Antibody Fv variants against thiamine biosynthesis protein ThiS

The target is ThiS from Actinomycetota: MIVVVNERRVEVEEQTTVAALLQSLGFPDRGIAVALDLAVLPRSDWATELSEGDRLEVVTAVQGG

The starting Fv, numbered sequentially along each chain: VH: EVQLVQSGAEVKKPGASVKVSCKASGYTFTSYSIHWVRQAPGQGLEWIGYISIRIDKTTYARKFQGRVTMTADTSTSTVYMELSSLRSEDTAVYYCARNLSKSYTALLYWGQGTLVTVSS VL: DVQVTQSPSSLSASVGDRVTITCRSSQSSGLNFLPSPPSWYLHKPGKAPQLLIYEGSNRLSGVPDRFSGSGSGTDFTLTISSLQPEDFATYYCQQLLFTIITFGQGTKVEIK

A model of the two together, with the target as the first chain:
Amino acid sequence: MIVVVNERRVEVEEQTTVAALLQSLGFPDRGIAVALDLAVLPRSDWATELSEGDRLEVVTAVQGG
Amino acid sequence: EVQLVQSGAEVKKPGASVKVSCKASGYTFTSYSIHWVRQAPGQGLEWIGYISIRIDKTTYARKFQGRVTMTADTSTSTVYMELSSLRSEDTAVYYCARNLSKSYTALLYWGQGTLVTVSS
Amino acid sequence: DVQVTQSPSSLSASVGDRVTITCRSSQSSGLNFLPSPPSWYLHKPGKAPQLLIYEGSNRLSGVPDRFSGSGSGTDFTLTISSLQPEDFATYYCQQLLFTIITFGQGTKVEIK
Repeated sequence: MIVVVNERRVEVEEQTTVAALLQSLGFPDRGIAVALDLAVLPRSDWATELSEGDRLEVVTAVQGG
Repeated sequence: EVQLVQSGAEVKKPGASVKVSCKASGYTFTSYSIHWVRQAPGQGLEWIGYISIRIDKTTYARKFQGRVTMTADTSTSTVYMELSSLRSEDTAVYYCARNLSKSYTALLYWGQGTLVTVSS
Repeated sequence: DVQVTQSPSSLSASVGDRVTITCRSSQSSGLNFLPSPPSWYLHKPGKAPQLLIYEGSNRLSGVPDRFSGSGSGTDFTLTISSLQPEDFATYYCQQLLFTIITFGQGTKVEIK
């Protein structure tokens, strides 16, 4: 199935979680923020399974003290 | 064809609340999101927030956090925006808008607008 | 919070002129994100906004090819290559930073 990460199409297997996708794309496991369909997805929800056409924004938290 | 039909104009007093409806038709309601945008007289467009019906999540602009609530009724394909503690500066035309299929933030389909007037 | 500034705020031009409107984003908080390439809208009084350009440079089907979008990073441009009488309107850029959408303040294009 196809999902979109930072406006790029990514092919993933069915039942792939957000956490698995982030790992497969080489994102670090901390210092990032994730939104699914414009809603913040807290780390506690990264076990969410992806659906066809899901849109993710992944950003590095540059600092914040 | 995609249509977004909004509820009619409202006149409210300061301190009241208003609930504007946006009935969607012509597409799979749960596959898209609805944004709310307003324009006060003499002002530019202002994004209020967004509801994703598919994941039942909302995101609001900081200015409206605490005063706005967006909900959806999938049985009627209708989105609601409720704005509370109204002030005169909330007088505006309020639009609902749906994203383009290729972009979840590009707003292709717009409702006709709902004038909300806040006056004493 | 993100700030989106359009330039100019208004302009007067003649039919046939080339018009350029810029959209620049900045973030006033301690978080720095690159904005997504903007959407551009045309807005006339009494009507809903009309989408022209999405994802920075993609022209919506049915939009005349005199409209084009370009730019990168935090700086983007809408160009009208030959202004027509129906292009009299206010133009808005719209940018996404993470989960927050911000419209520029608008650019009013008046025909001389």

Every structure and binding outcome here is a prediction from a modelled interface, not a measurement.

Round 1 puts leucine in place of VL Phe98, whose ring lies against target Ala33, Val34, Ala35, Val40 and Val59. Predicted binding is weaker, and the start remains the running best. The variant cannot be placed reliably on the target; leucine is probably too small to cover this hydrophobic patch.

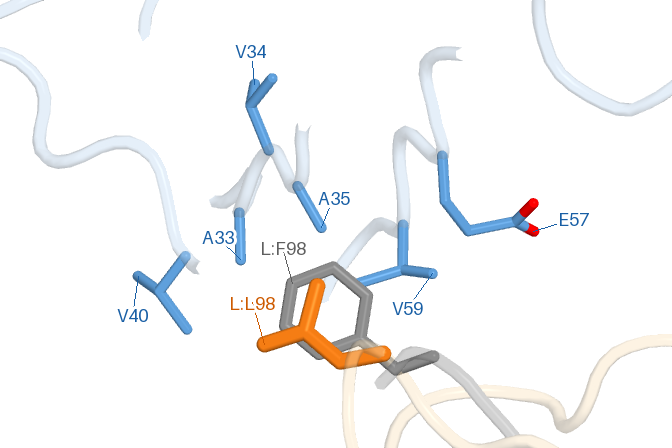
VL Phe98 (old, gray) and leucine (new, orange) beside target Ala33, Val34, Ala35, Val40 and Val59 (blue). Here and below, any dashes link polar atoms that lie close in one sampled model; the discussion ignores those that don't recur across predictions.

Round 2 combines glycine in place of VH Ser101, which grazes target Arg55, with serine in place of VL Leu96, which contacts target Leu38 and Glu57. The pair ranks worse and is dropped. No dependable pose emerges, so lost packing and a looser loop both remain possible causes.

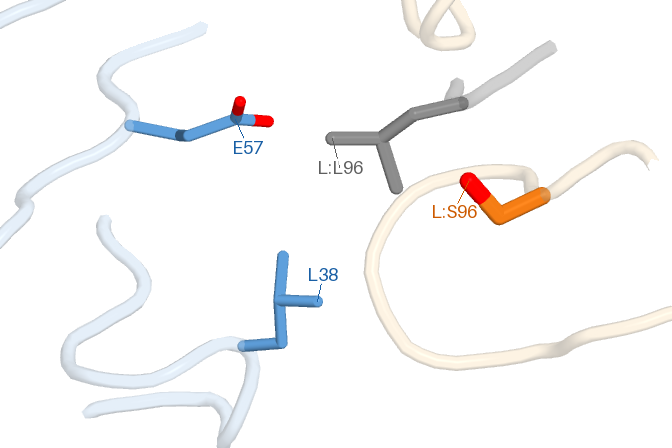
Serine in place of VL Leu96, with target Leu38 and Glu57.

Round 3 tries proline in place of VH Thr105, a CDR-H3 residue resting on target Leu38. The modelled interface improves, making this the running best. Proline contacts target Leu38 and Arg55, VH Ser103 gains a backbone hydrogen bond with target Gly53, and VH Lys57 pairs with target Asp45. Although VH Tyr104 loses packing, the rigid proline may hold the loop in a more useful shape.

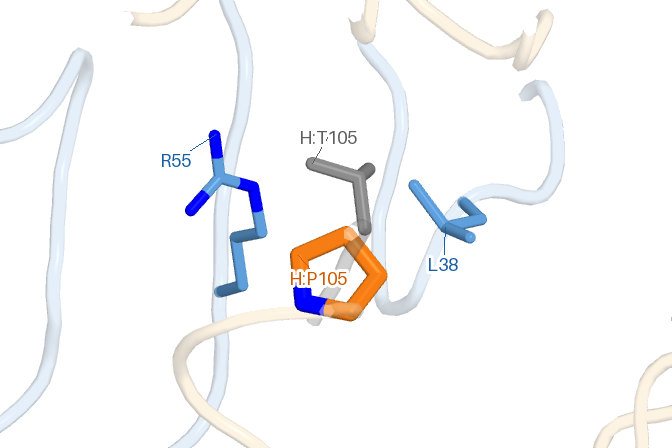
Proline in place of VH Thr105, with target Leu38 and Arg55.

Round 4 puts aspartate in place of VH Arg54, the salt-bridge partner of target Asp54. In VL, aspartate replaces Leu31, which brushes target Val59 and Thr60; histidine replaces Ser36, hydrogen-bonded to target Glu7 and Arg55; and phenylalanine replaces Thr99, which rests on target Leu38 and Ala39. Predicted binding is about the same, and none is kept. The pose shifts, with VH Asp54 pairing with target Arg9 and VL His36 and Phe99 reaching target Glu57, perhaps an even exchange of contacts.

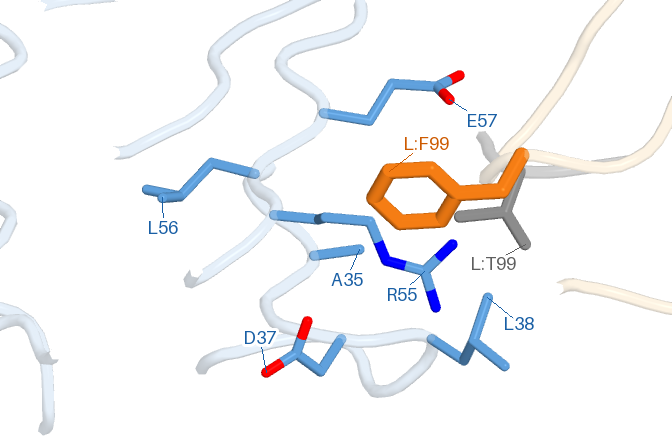
Phenylalanine in place of VL Thr99, the old binder overlaid on the new pose, with target Leu38, Arg55, Leu56 and Glu57.

Round 5 has leucine in place of VH Ile55, which contacts target Leu36, and arginine in place of VL Ser36, bonded to target Glu7 and Arg55. Glycine replaces VL Asn32 and serine replaces VL Asn58, neither in stable contact. The ranking hardly moves, so the running best stands. The arginine bridges to target Glu7 and Glu57 but sits near target Arg55, whose repulsion may cancel the benefit.

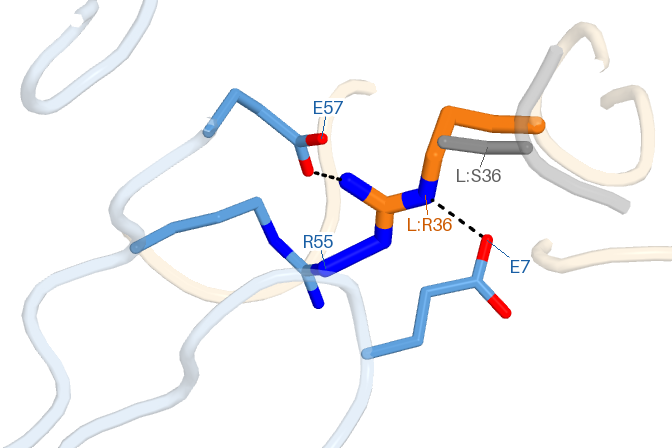
Arginine in place of VL Ser36, with target Glu7, Arg55 and Glu57.

Round 6 tests tyrosine in place of VH Ser103, which hydrogen-bonds to target Gly53 through both backbone and hydroxyl, and to target Arg55 through its backbone. The variant is predicted to bind more weakly and is set aside. Tyrosine packs against target Val4 and Arg55 but gives up the Gly53 bonds, suggesting that a close polar fit matters more than added surface.

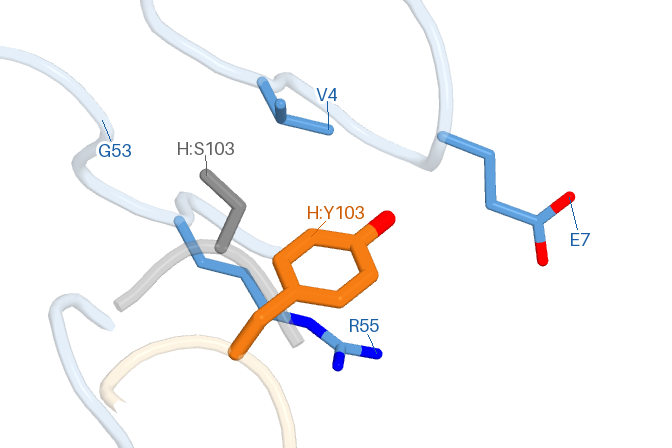
Tyrosine in place of VH Ser103, with target Val4, Gly53 and Arg55.

Round 7 puts arginine in place of VL Phe33, which lies on target Val59, and phenylalanine in place of VL Ile101, which just reaches target Leu38. Predicted binding is stronger, and both carry forward. Arginine keeps the Val59 contact, hydrogen-bonds to target Asn6 and forms salt bridges with target Glu7 and Glu57, while the new ring packs against Leu38. VL Gly30 and Asn32 gain bonds to the backbone of target Val62 and Thr60, respectively. Either substitution could be responsible.

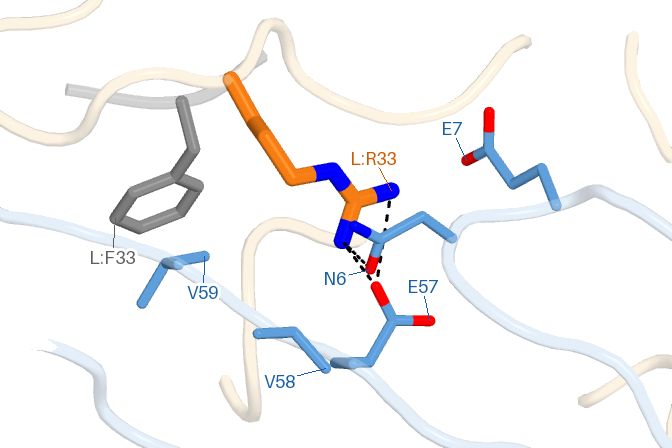
Arginine in place of VL Phe33, with target Asn6, Glu7, Glu57 and Val59.

Round 8 places glycine at VH Asp56, which has no stable contact, and at VL Asn32, now hydrogen-bonded to target Thr60. Isoleucine replaces the salt-bridging VL Arg33, and arginine replaces VL Ser36, which now only grazes target Glu7. The modelled interface deteriorates sharply, and all are discarded. The Thr60 bonds and position 33's polar contacts vanish, VL Arg36 meets both target Glu7 and the like-charged Arg55, and VH Ser103 releases target Gly53. These losses probably compound.

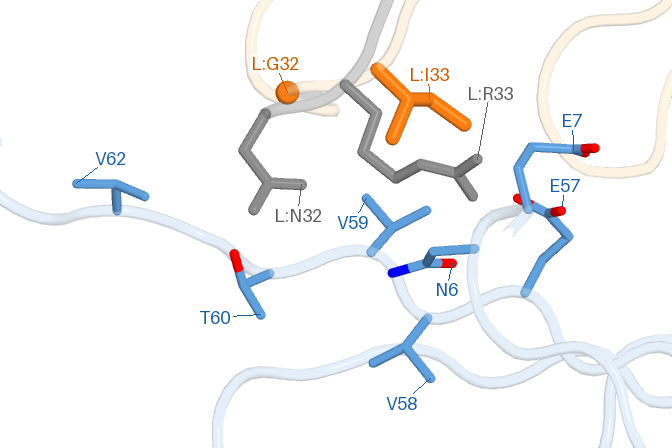
Isoleucine and glycine in place of VL Arg33 and Asn32, with target Glu7, Glu57, Val59 and Thr60.

Round 9 pairs tryptophan in place of VH Ser103, bonded to target Gly53, with methionine in place of VL Arg33, paired with target Glu7 and Glu57. This ranks far worse and is not kept. Tryptophan contacts target Ile2, Val4 and Gly53, and methionine only target Val59. Both give up polar bonds, a likely cost that echoes round 6, though their shares cannot be separated.

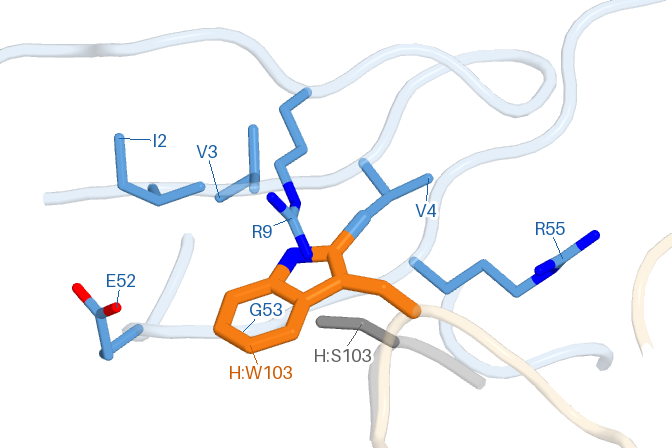
Tryptophan in place of VH Ser103, with target Ile2, Val4, Gly53 and Arg55.

Round 10 puts threonine in place of VL Leu31, which touches target Val59, and arginine in place of VL Thr99, which touches target Leu38 and Ala39. Predicted binding is much weaker, and the running best holds. Threonine makes no lasting contact, and neighbouring VL Gly30 loses its bond to target Val62. Arginine lies among target Ala35, Leu38, Ala39 and Val40, so an unpaired charge on a nonpolar surface may add to the cost of loosening CDR-L1.

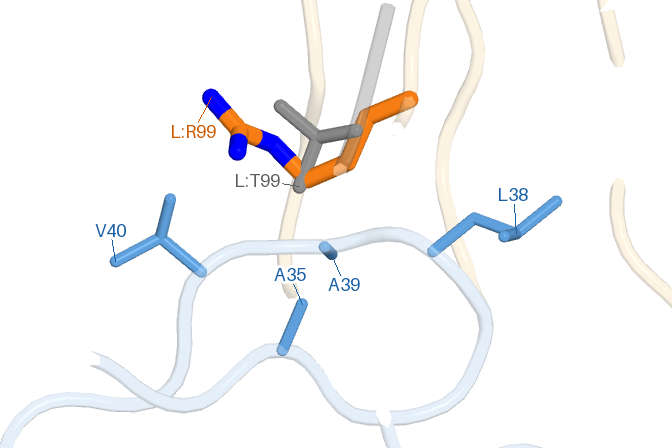
Arginine in place of VL Thr99, with target Ala35, Leu38, Ala39 and Val40.

Round 11 tries proline in place of VL Ser36, in light contact with target Glu7. It ranks worse and is dropped. Proline packs against Glu7, but VL Asn32 loses a bond to target Thr60 and VL Arg33 its bond to target Asn6, as though the constrained backbone distorts the loop.

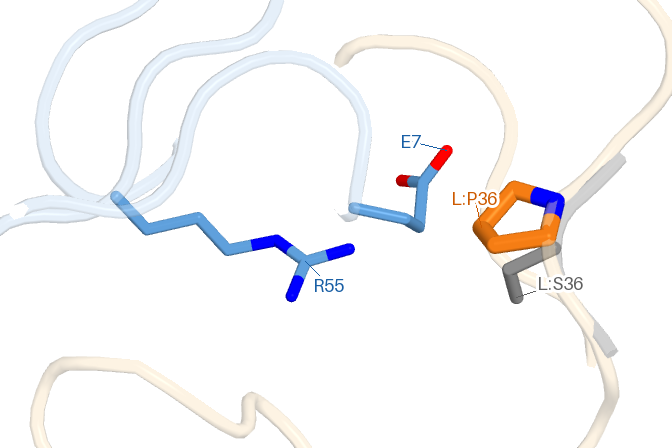
Proline in place of VL Ser36, with target Glu7 and Arg55.

Round 12 puts asparagine in place of VH Arg54, which hydrogen-bonds to target Glu49 and Ser51 and pairs with target Asp54. The variant is predicted to bind more tightly and becomes the running best. Asparagine holds no stable contact, while VH Lys102 gains packing against target Asp37 and Asp54. The contacts do not clearly explain the gain.

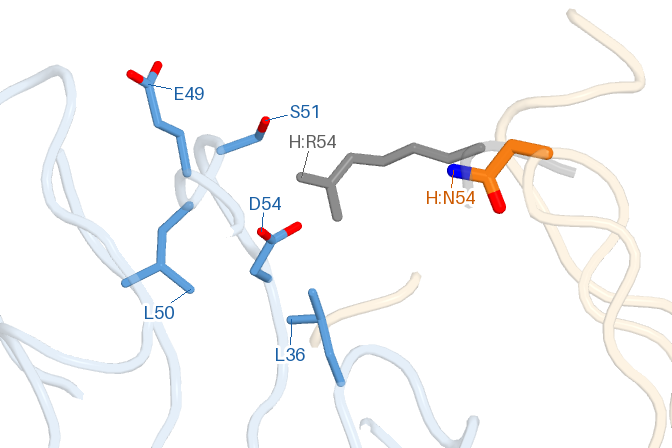
Asparagine in place of VH Arg54, with target Glu49, Ser51 and Asp54.

Round 13 has leucine in place of VH Ile55, which skims target Leu36 and Ala39. In VL, glycine replaces Asn32, bonded to target Thr60; phenylalanine replaces Arg33, paired with target Glu7 and Glu57; and alanine replaces Gly56, which has no stable contact. The modelled interface deteriorates, and nothing is retained. Leucine and alanine add little, phenylalanine touches only target Val59, and the Thr60 bonds disappear, pointing to CDR-L1 as the likely cause.

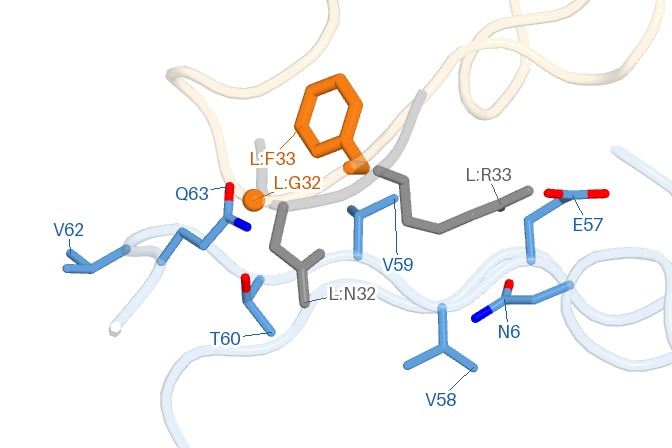
Phenylalanine and glycine in place of VL Arg33 and Asn32, with target Asn6, Glu57, Val59 and Thr60.

Round 14 puts phenylalanine in place of VH Ile55, still skimming target Leu36 and Ala39. At sites without stable contact, glycine replaces VH Ser33, arginine replaces VH Asn54 and isoleucine replaces VL Ser29. The combination ranks better and is carried forward. The ring packs against target Leu36, Asp37 and Thr48, arginine again engages target Glu49 and Asp54, and VH Tyr50 gains bonds to target Asp37. Glycine grazes Asp37, while isoleucine stays unengaged. A fuller fit around Asp37 is a plausible reason, but no substitution is isolated.

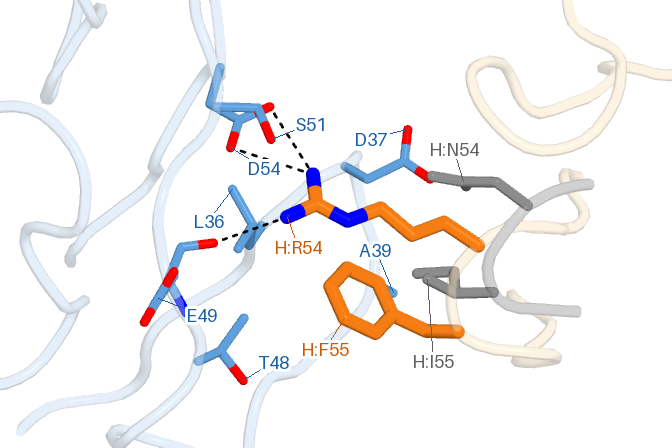
Phenylalanine and arginine in place of VH Ile55 and Asn54, with target Leu36, Asp37, Thr48, Glu49 and Asp54.

Round 15 tests isoleucine in place of VL Arg33, which engages target Asn6, Glu7, Glu57 and Val59 and lies near target Arg55. Predicted binding is essentially unchanged, and arginine stays. Isoleucine keeps the packing against Asn6 and Val59 without the salt bridges, whose value may be offset by repulsion from Arg55. Losing this arginine is therefore unlikely to explain rounds 8, 9 and 13 by itself.

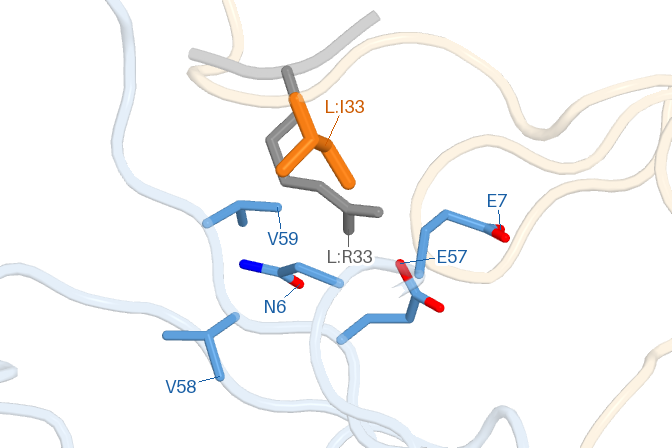
Isoleucine in place of VL Arg33, with target Asn6, Glu7, Glu57 and Val59.

Round 16 puts aspartate in place of VL Phe98, which covers target Ala33, Val34, Ala35, Val40, Glu57 and Val59. The variant is predicted to bind more weakly and is discarded. Aspartate scarcely reaches Val59. Together with round 1, this suggests that the patch needs a large nonpolar side chain.

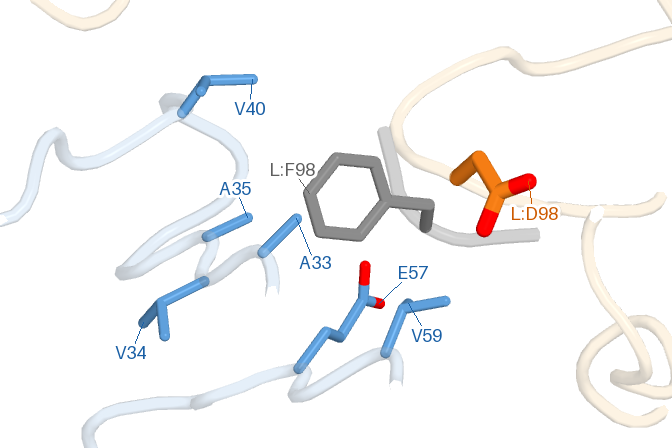
Aspartate in place of VL Phe98, with target Ala33, Val34, Ala35, Val40, Glu57 and Val59.

Round 17 tries leucine in place of VL Phe101, which rests against target Leu38. The two rank about level, and phenylalanine stays. Leucine only brushes Leu38, so the ring's extra contact seems to matter little in this design.

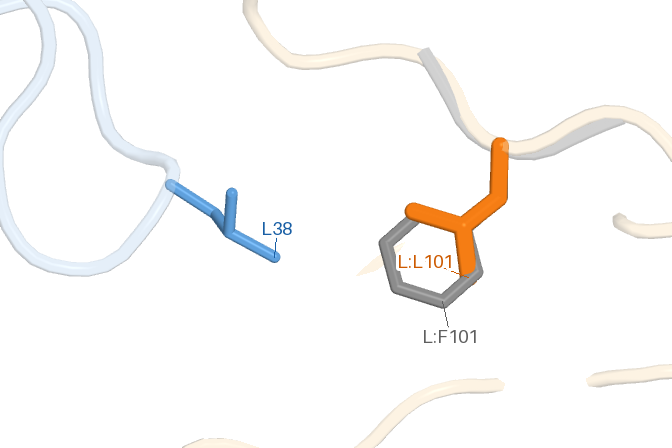
Leucine in place of VL Phe101, with target Leu38.

Round 18 puts arginine in place of VH Tyr50, which hydrogen-bonds to target Asp37 and lies against it and target Leu38. The modelled interface holds steady, and tyrosine is retained. Arginine preserves the packing and the bond to Asp37's backbone while forming a salt bridge with its side chain, apparently an equivalent arrangement.

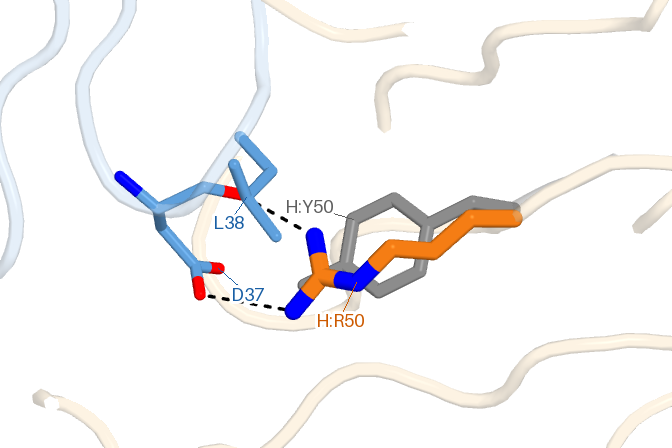
Arginine in place of VH Tyr50, with target Asp37 and Leu38.

The overall best is the round 14 design, which ranks far better than the start and has a confidently modelled interface. It differs by VH Gly33, Phe55 and Pro105 and VL Ile29, Arg33 and Phe101: VH: EVQLVQSGAEVKKPGASVKVSCKASGYTFTSYGIHWVRQAPGQGLEWIGYISIRFDKTTYARKFQGRVTMTADTSTSTVYMELSSLRSEDTAVYYCARNLSKSYPALLYWGQGTLVTVSS VL: DVQVTQSPSSLSASVGDRVTITCRSSQSIGLNRLPSPPSWYLHKPGKAPQLLIYEGSNRLSGVPDRFSGSGSGTDFTLTISSLQPEDFATYYCQQLLFTIFTFGQGTKVEIK

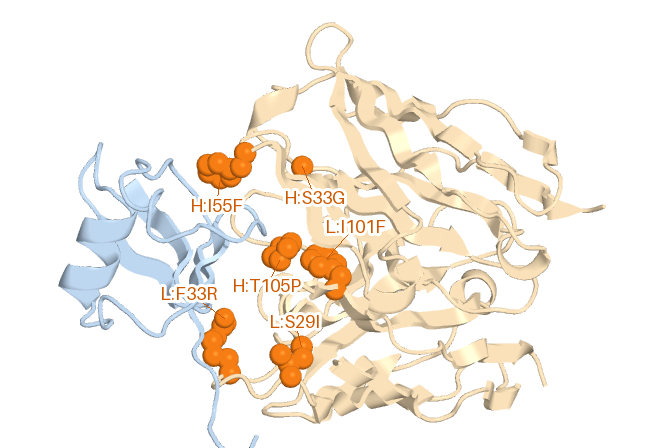
The final complex, target pale blue and binder pale orange, with side chains that differ from the start as orange spheres.

The predictions favor an aromatic ring at VL 98 over the target's alanine and valine patch, and a small polar serine at VH 103 against target Gly53, with proline at VH 105. They also favor keeping CDR-L1 along target Val59 to Val62, with VL Leu31 packing and VL Asn32 hydrogen-bonding, although neither is tested alone. Around target Leu36 and Asp37, the preferred design offers a ring at VH 55 and a hydrogen-bond donor at VH 50, where tyrosine and arginine both serve. VL 33 accepts arginine or isoleucine, VL 101 accepts phenylalanine or leucine, and the salt bridge from VH 54 appears dispensable. The models argue against a smaller or acidic side chain at VL 98, bulky aromatics at VH 103, proline at VL 36 and, less certainly, arginine at VL 99 or serine at VL 96.